User: The target is a zinc-binding protein from Marinifilaceae; the sequence may be one domain of it.
Target sequence: MENKSCTCGSDANKIVMACSGAADVGLISDKVARALKLSGERNMSCLALVGAGIEKSIEGFRTKDLLVIDGCPMACGKKMMEERKIENYKHLVITEQGFKKGESPATDENVKKIFDIAVANY
Starting binder sequence: PSEEELMKEFFKEMEKLGKKMVKELEEAEKQGGLTEEMFERIMEKYLDLEAEKKAEYDKKFDALMQ

Folding the sequences together gives this model.
């Protein structure tokens, strides 16, 4: 069957990772990352692979179009990139998109808003 | 612990988890090659384990910020 999603490596270069915070904005971050994967916009990877610190893996990530989504300014995803010296990535922080921690439930509407931003601008 | 110390602990846990994942991927490759199905299964497993660790540390960060 002609499944473009089965060849999701159709842009294997584009990867999304989420380092969700404890709150509602963290859940939005996770849901957006999963939505990007399901839509075929990006492949999803886990932050732990960057955390492993294995140079071959890190060099691989440096060649990719990475989108790192953090729920709040604590930015554990961004900090992990810095810890492993991965500099070529895009950073989307939910609280910088007009959302407020504790007041931004992970409704379909809110997830859609961030999803659209990620597709359009990232 | 300080916010910085807690973050370093979290990164150590992520490092441990990531190394376990890589080891599992390498073992699958040795056993006749890593199929897409096996890779997806391993990825889903480690996404779940990562989420559990994040939830644990989210509680610790919240306690620190109180």
């Amino acid at each position: 069957m002609e499944n473009k999603s089965c060849t999701c490596g159709s842009d294997a270069n584009k990867i999304v990772m989420a380092c969700s915070g404890a709150a509602d904005v963290g859940l939005i971050s996770d849901k957006v990352a999963r939505a990007l994967k399901l839509s075929g916009e990006r492949n999803m990877s886990c932050l732990a692979l960057v955390g492993a610190g294995i140079e071959k893996s890190i060099e691989g990530f440096r060649t990719k179009d990475l989108l790192v989504i953090d729920g709040c300014p604590m930015a554990c995803g961004k900090k992990m990139m810095e810890e492993r010296k991965i500099e070529n990535y895009k950073h989307l922080v939910i609280t910088e998109q007009g959302f407020k921690k504790g007041e931004s439930p992970a409704t379909d509407e809110n997830v859609k808003k961030i999803f659209d931003i990620a597709v359009a601008n990232y | 612990p300080s916010e910085e110390e807690l973050m370093k602990e979290f990164f150590k846990e992520m490092e441990k988890l990531g190394k376990k994942m890589v080891k599992e991927l390498e073992e699958a490759e040795k056993q006749g090659g890593l199929t897409e199905e096996m890779f997806e299964r391993i990825m889903e497993k480690y996404l779940d384990l990562e989420a559990e660790k994040k939830a644990e540390y989210d509680k610790k960060f919240d306690a620190l910020m109180q």
The structures are computed, and whether a change strengthens, weakens or preserves binding was also judged by computation, not measured. The first round makes three mutations in the binder: E15D, M21K and D58E. Compared with the working design, here the start itself, does this version have improved predicted binding?

Expert: No, predicted binding declines sharply, and the start remains the working design. In it, helix 1's Glu15 lies on the target's Gly51 and Ala52 and forms a salt bridge with Arg84, while Met21 covers Cys46 and Leu49. Helix 2's Asp58 sits on Gly21 and Ala22 and hydrogen-bonds to Ala22's backbone. The model can't place the variant reliably, so its new contacts are unknown. Putting a charged Lys21 where Met met Leu49 may hurt, but the three mutations can't be separated.

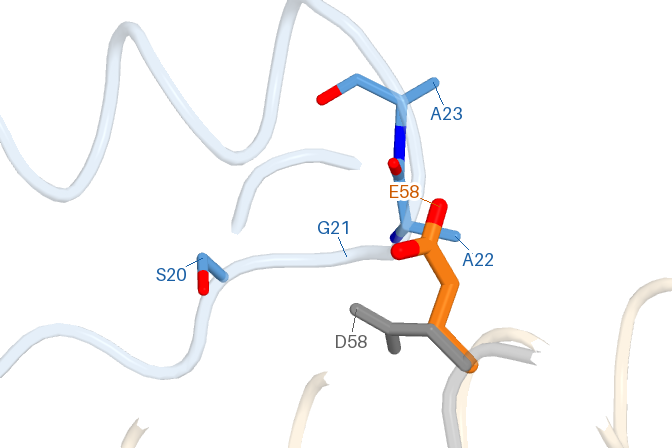
Binder mutation D58E, modelled in the earlier design's pose, with the old side chain gray, the new one orange and the target's Ser20, Gly21, Ala22 and Ala23 blue. The close-ups each come from a single predicted structure, whose polar contacts are dashed; the text goes by what most predictions agree on, which may be fewer bonds.

User: Next come F11H and M14G, both in helix 1. Is this pair likely to make the binder stickier toward the target?

Expert: No, it is predicted to be much less sticky, and neither mutation is kept. Phe11 rests on the target's Lys79, Met80 and Glu83; His11 keeps only Glu83, with a hydrogen bond. Met14 covers Ala48 and Met80, whereas Gly14 has just a slight touch on Gly51. Nearby, the binder's Met7 loses Met74 and Cys76. The likely reason is lost hydrophobic bulk, though the round doesn't say which mutation costs more.

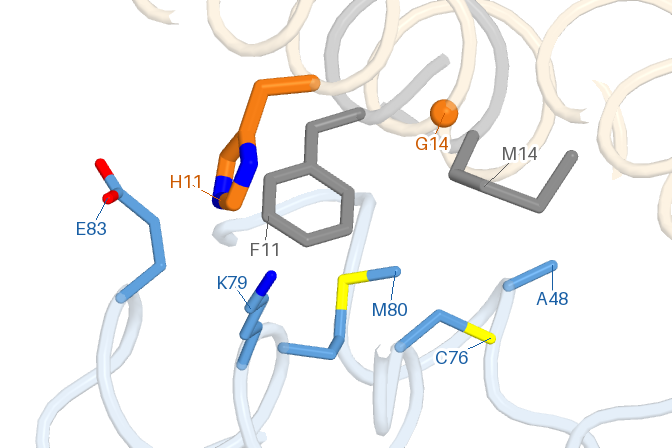
Binder mutations F11H and M14G beside the target's Ala48, Cys76, Lys79, Met80 and Glu83.

User: If E15D, K19R and D58N were adopted together, would they be worth keeping for binding purposes?

Expert: No, predicted binding declines with them, so the start still stands. Yet the contacts look much alike. Asp15 keeps Gly51, Ala52 and the salt bridge with Arg84. Arg19 still covers Ala52, as Lys19 did, and adds a hydrogen bond to its backbone. Asn58 keeps the hydrogen bond to Ala22's backbone but exchanges Gly21 for Ala23. The binder's Phe11 loses Glu83, while its Lys54 gains a salt bridge with Asp30. These contacts don't clearly explain the decline.

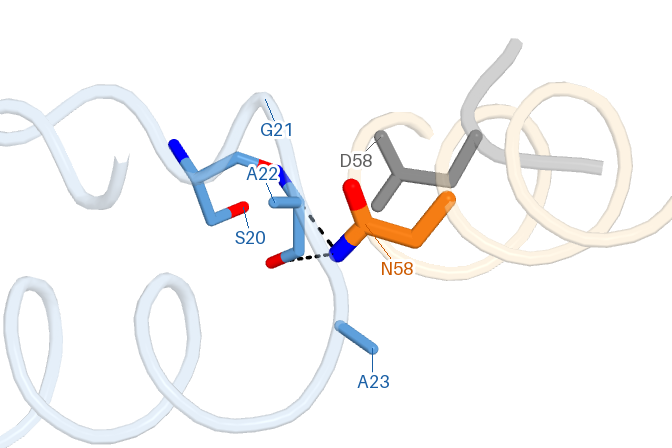
Binder mutation D58N beside the target's Ser20, Gly21, Ala22 and Ala23.

User: What do E3L, M14Q and E15I, made together, do to affinity for the target?

Expert: They reduce it greatly, by prediction, and the start is retained. Residue 3 matters little to the contacts: Glu or Leu, it only grazes the target's Met74. Gln14 keeps Met80 but loses Ala48. Ile15 keeps Gly51 but gives up Ala52 and the salt bridge with Arg84, since it has no charge to offer. That lost charge pairing is a plausible cause, though M14Q may share the blame.

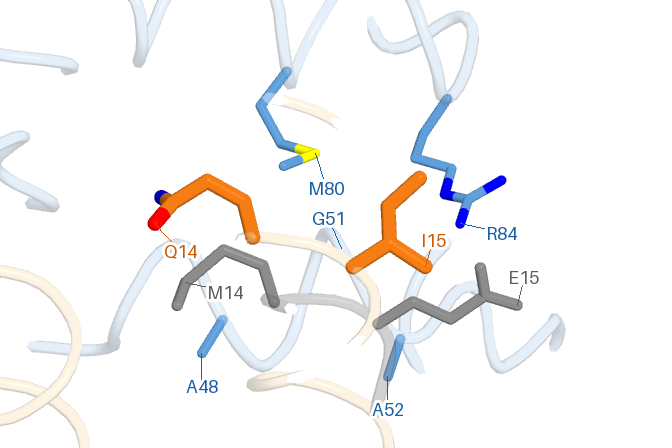
Binder mutations M14Q and E15I beside the target's Ala48, Gly51, Ala52, Met80 and Arg84.

User: Now a single mutation in helix 2, K54E. Compared with the working design, does it have improved predicted binding?

Expert: Yes, predicted binding improves, and K54E is carried forward. Lys54 lies on the target's Cys19 and hydrogen-bonds to Ala18's backbone. Glu54 stays on Cys19 but hydrogen-bonds to Ser20's backbone instead. Nearby, the binder's Asp58 gains a salt bridge with Lys101, and Met14 reaches Leu47, though Met7 loses Cys76. Removing a positive charge close to Lys101 may help; as the only mutation, K54E earns the credit.

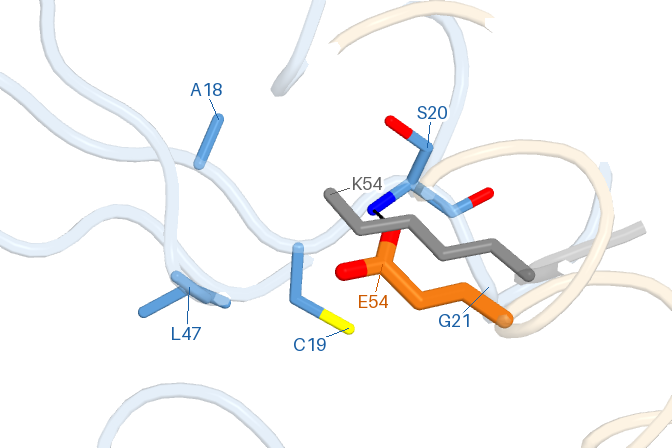
Binder mutation K54E beside the target's Ala18, Cys19, Ser20, Gly21 and Leu47.

User: With Glu54 in place, the next set is M21Q, M38L and E50A. Is it likely to make the binder stickier?

Expert: No, likely unchanged: the prediction puts it level with the working design, which keeps Met21, Met38 and Glu50. Gln21 holds Leu49 but loses Cys46. Residue 38 has no steady contact either way. Glu50, in helix 2, covers Cys46 and Leu47 and hydrogen-bonds to the backbone of Leu47 and Ala48; Ala50 only brushes Cys46 and Ala48. Losing those hydrogen bonds has no visible net cost here, though another mutation could be masking one.

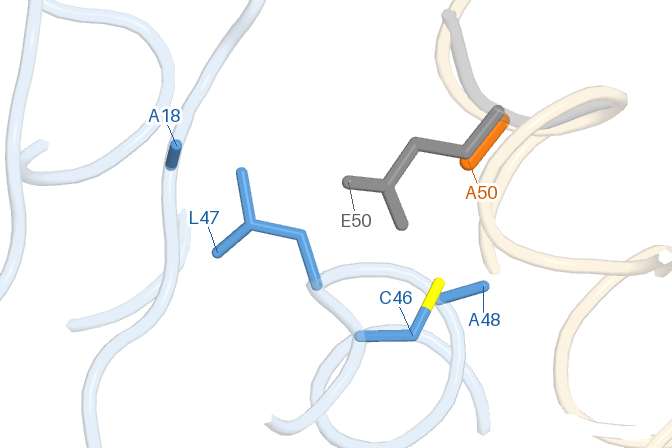
Binder mutation E50A beside the target's Ala18, Cys46, Leu47 and Ala48.

User: E50A returns, this time with L25F and F39Y. Would the set be worth keeping?

Expert: Yes, predicted binding improves with it, and all three mutations join the working design. Ala50 again gives up Glu50's hydrogen bonds and keeps only a light touch on Cys46. Residue 25 has no steady target contact before or after, and Tyr39 just reaches Met44. The clearest gain is elsewhere: the binder's Glu44 forms a salt bridge with the target's Arg34. That pairing of opposite charges may contribute, but the round can't say which mutation brings the benefit.

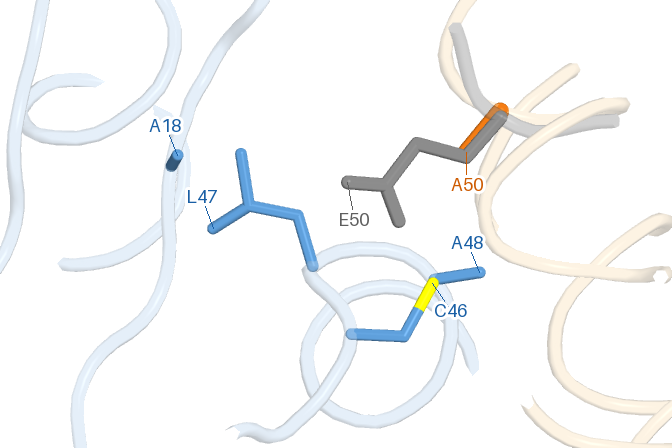
Binder mutation E50A, from the set with L25F and F39Y, beside the target's Ala18, Cys46, Leu47 and Ala48.

User: What does A51Q, alone in helix 2, do to affinity?

Expert: It leaves it about where it was, by prediction, so Ala51 stays. Ala51 lightly touches the target's Ser20, and the longer Gln51 settles more fully against it. The extra contact seems to add little of value, perhaps because it is a small patch at a single residue.

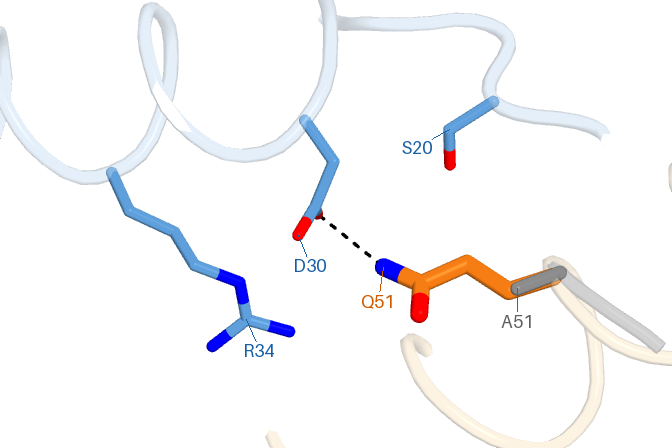
Binder mutation A51Q beside the target's Ser20, Asp30 and Arg34.

User: The next pair is G18A and M21F in helix 1. Against the working design, is predicted binding improved?

Expert: No, it falls far behind, and Gly18 and Met21 remain. Gly18 sits close to Ala48, Leu49 and Ala52 with only light contact, and Met21 covers Cys46 and Leu49. The model gives no dependable placement for the variant, so there are no new contacts to compare. Both replacements are bulkier in shape, and crowding is a reasonable guess, but the pair can't be untangled.

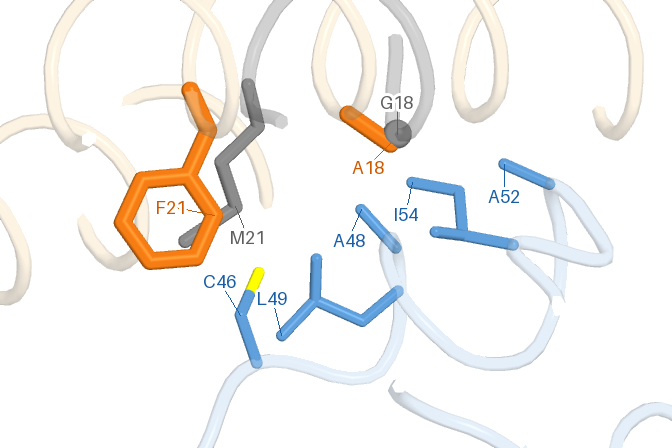
Binder mutations G18A and M21F beside the target's Cys46, Ala48, Leu49, Ala52 and Ile54.

User: Is the trio M7Y, E15F and L47Q likely to make the binder stickier?

Expert: No, likely less sticky, and none of it is kept. Met7 lies on Met74 and Lys79; Tyr7 keeps Lys79 and hydrogen-bonds to Met74's backbone. Phe15 holds Ala52 but loses Gly51 and the salt bridge with Arg84. In helix 2, Gln47 still covers Met44 and Cys46, as Leu47 does. The missing salt bridge is the plainest loss, though polar Gln47 in place of oily Leu47 may also cost something.

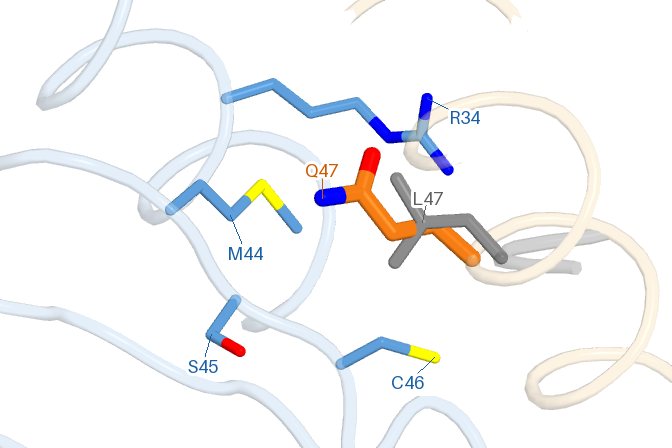
Binder mutation L47Q beside the target's Arg34, Met44, Ser45 and Cys46.

User: If E44P and A50P were adopted, would they be worth keeping?

Expert: No, predicted binding drops a long way with them, so Glu44 and Ala50 stay. Pro44 loses the salt bridge with Arg34, and Pro50 loses Ala50's faint touch on Cys46. Farther along helix 2, Glu54 loses both Cys19 and its hydrogen bond to Ser20's backbone, and Asp58 leaves Gly21. Proline tends to break helices, so a disturbed helix 2 is a likely cause.

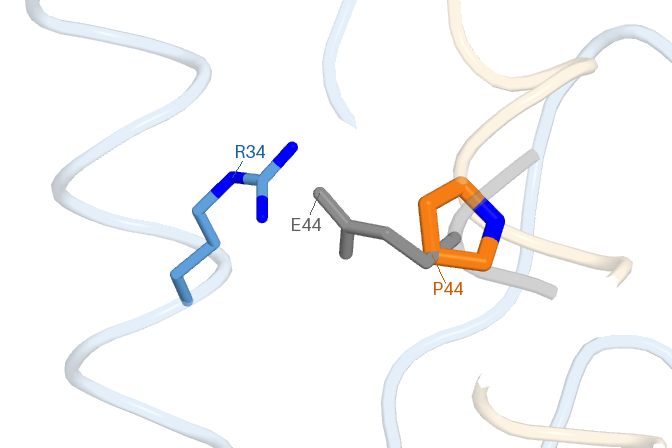
Binder mutation E44P beside the target's Arg34.

User: What do E15K, G18M and L47T together do to affinity?

Expert: They reduce it severely, by prediction, and the working design is unchanged. Glu15 pairs with Arg84, Gly18 fits lightly against Ala48, Leu49 and Ala52, and Leu47 covers Met44 and Cys46. No reliable placement emerges for the variant. Lys15 would put a positive charge where Glu15 met positive Arg84, a probable problem, but Met18's bulk or the smaller, more polar Thr47 could matter too.

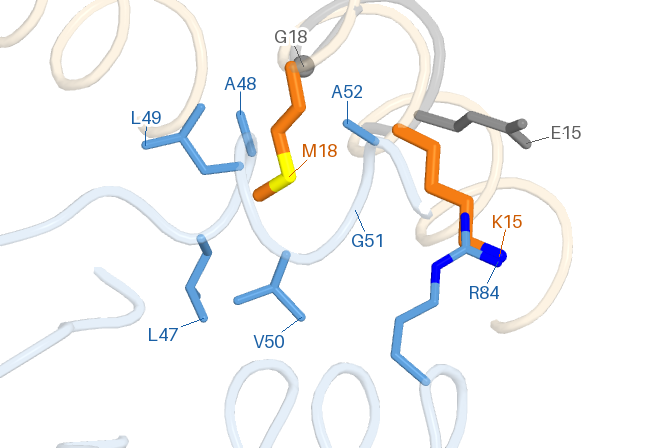
Binder mutations E15K and G18M, modelled in the earlier design's pose, beside the target's Leu47, Ala48, Leu49, Val50, Gly51, Ala52 and Arg84.

User: Next are F11I, M14P and D58N. Does this version have improved predicted binding over the working design?

Expert: No, it is predicted to bind far worse, and all three are dropped. Ile11 keeps Met80 and Glu83 but loses Lys79. Pro14 keeps Met80 but loses Leu47 and Ala48. Asn58 gains Ala22 and Met74 beside Gly21, but has only a hydrogen bond to Lys101 where Asp58 has a salt bridge. Proline within helix 1 is a likely culprit, though not an isolated one.

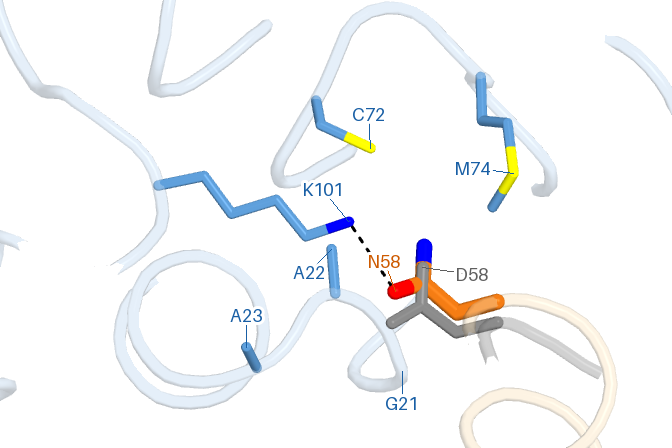
Binder mutation D58N beside the target's Gly21, Ala22, Ala23, Cys72, Met74 and Lys101.

User: Helix 2 now gets E54F and F61Y. Is the pair likely to make the binder stickier?

Expert: Yes, likely stickier, and both are carried forward. Glu54 touches Cys19 and hydrogen-bonds to Ser20's backbone. Phe54 gives up that bond but spreads over Cys19, Ser20, Leu47 and Cys76. Tyr61 stays on Met74, just as Phe61 did. The binder's Phe10 also gains Met80, and Tyr57 gains Met74, while Glu15 loses Gly51. Phe54's broad hydrophobic contact is the likeliest source of the gain, though F61Y came with it.

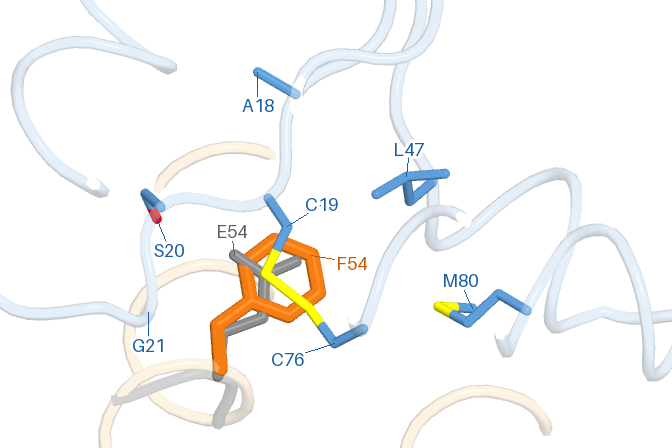
Binder mutation E54F beside the target's Ala18, Cys19, Ser20, Gly21, Leu47, Cys76 and Met80.

User: With Phe54 and Tyr61 in place, would M21I and V22T in helix 1 be worth keeping?

Expert: No, predicted binding declines with them. Both sites hold their contacts: Ile21 on Cys46 and Leu49, Thr22 on Ile54. The changes appear elsewhere. The binder's Phe10 loses Cys76, Met43 loses Cys46, and the salt bridge with Arg34 passes from Glu44 to Asp48. Thr is more polar than Val, a poorer match for Ile54, but that is only a partial explanation.

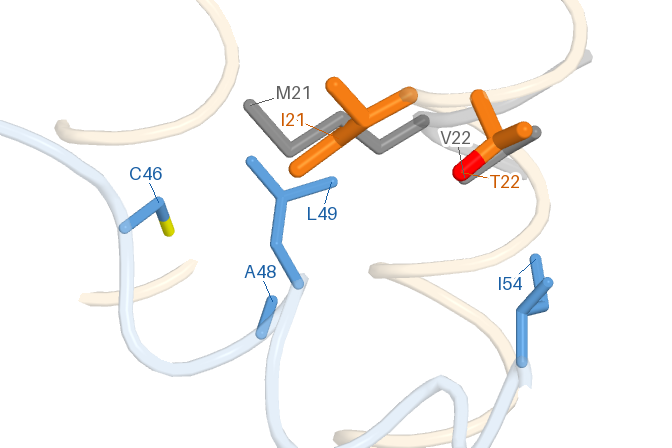
Binder mutations M21I and V22T beside the target's Cys46, Ala48, Leu49 and Ile54.

User: And what do Y39E, E40R and F54V do to affinity?

Expert: They reduce it, by prediction, so Tyr39, Glu40 and Phe54 stay. Glu39 loses the light touch on Met44. Arg40 loses Glu40's salt bridge with Lys37, as expected when both charges are positive. Val54 keeps Cys19, Ser20 and Cys76 but swaps Leu47 for Gly21. Tyr57 also loses a hydrogen bond to Lys79. The smaller Val54 and the reversed charge at 40 are both plausible causes.

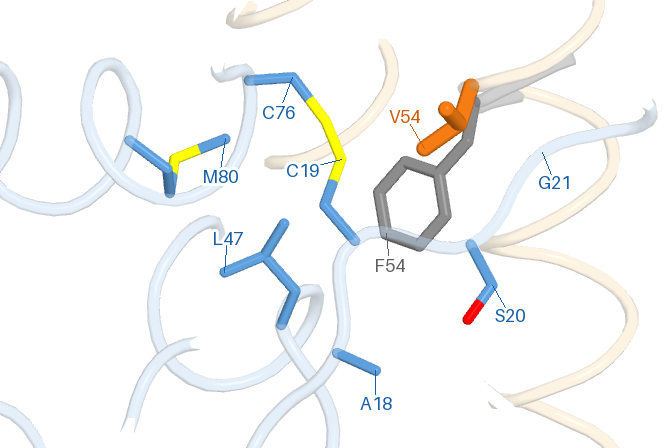
Binder mutation F54V beside the target's Ala18, Cys19, Ser20, Gly21, Leu47, Cys76 and Met80.

User: Which design is the overall best?

Expert: It is the start plus L25F, F39Y, E50A, K54F and F61Y, predicted to bind far better than the start.
Final binder sequence: PSEEELMKEFFKEMEKLGKKMVKEFEEAEKQGGLTEEMYERIMEKYLDLAAEKFAEYDKKYDALMQ

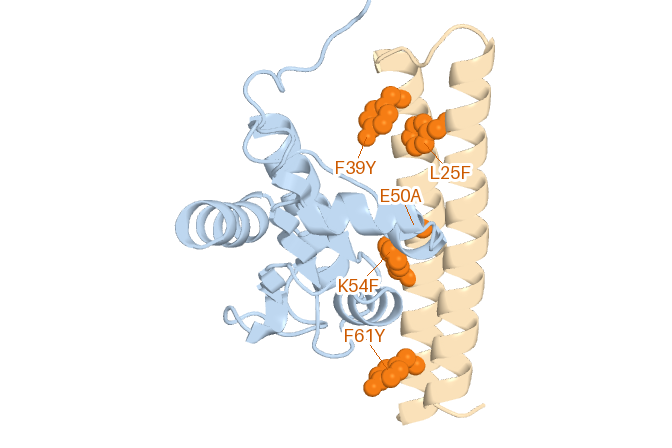
The whole final complex, with the target pale blue, the binder pale orange and the side chains that differ from the start as orange spheres.

User: So what does this target want from a binder?

Expert: The predictions favor two helices with an oily core and charges at its edges. In helix 1, Phe10, Phe11 and Met14 cover the target's Cys76, Lys79, Met80 and Ala48, while Met21 and Val22 meet Cys46, Leu49 and Ile54. Shrinking 11 or 14, or making them polar, appears only in losing sets. Residue 21 is less clear, since Gln came out level in one set.

In helix 2, Leu47 and Met43 cover the loop around Cys46, and residue 54 is the most telling position. Glu beats Lys there on its own; Phe then does better and Val worse, each alongside other mutations. A broad aromatic seems to suit the site around Cys19, Leu47 and Cys76.

For charge, the predictions favor acids facing the target's basic residues: Glu15 to Arg84, Glu40 to Lys37, Glu44 to Arg34, and Asp58 and Asp62 to Lys101. Every set altering 15 or 58 loses, even those that keep most contacts, though no such mutation was tried alone. Glu50, by contrast, seems dispensable.

Best avoided are proline within either helix, a positive charge facing Arg84 or Lys37, and, more tentatively, added bulk at Gly18.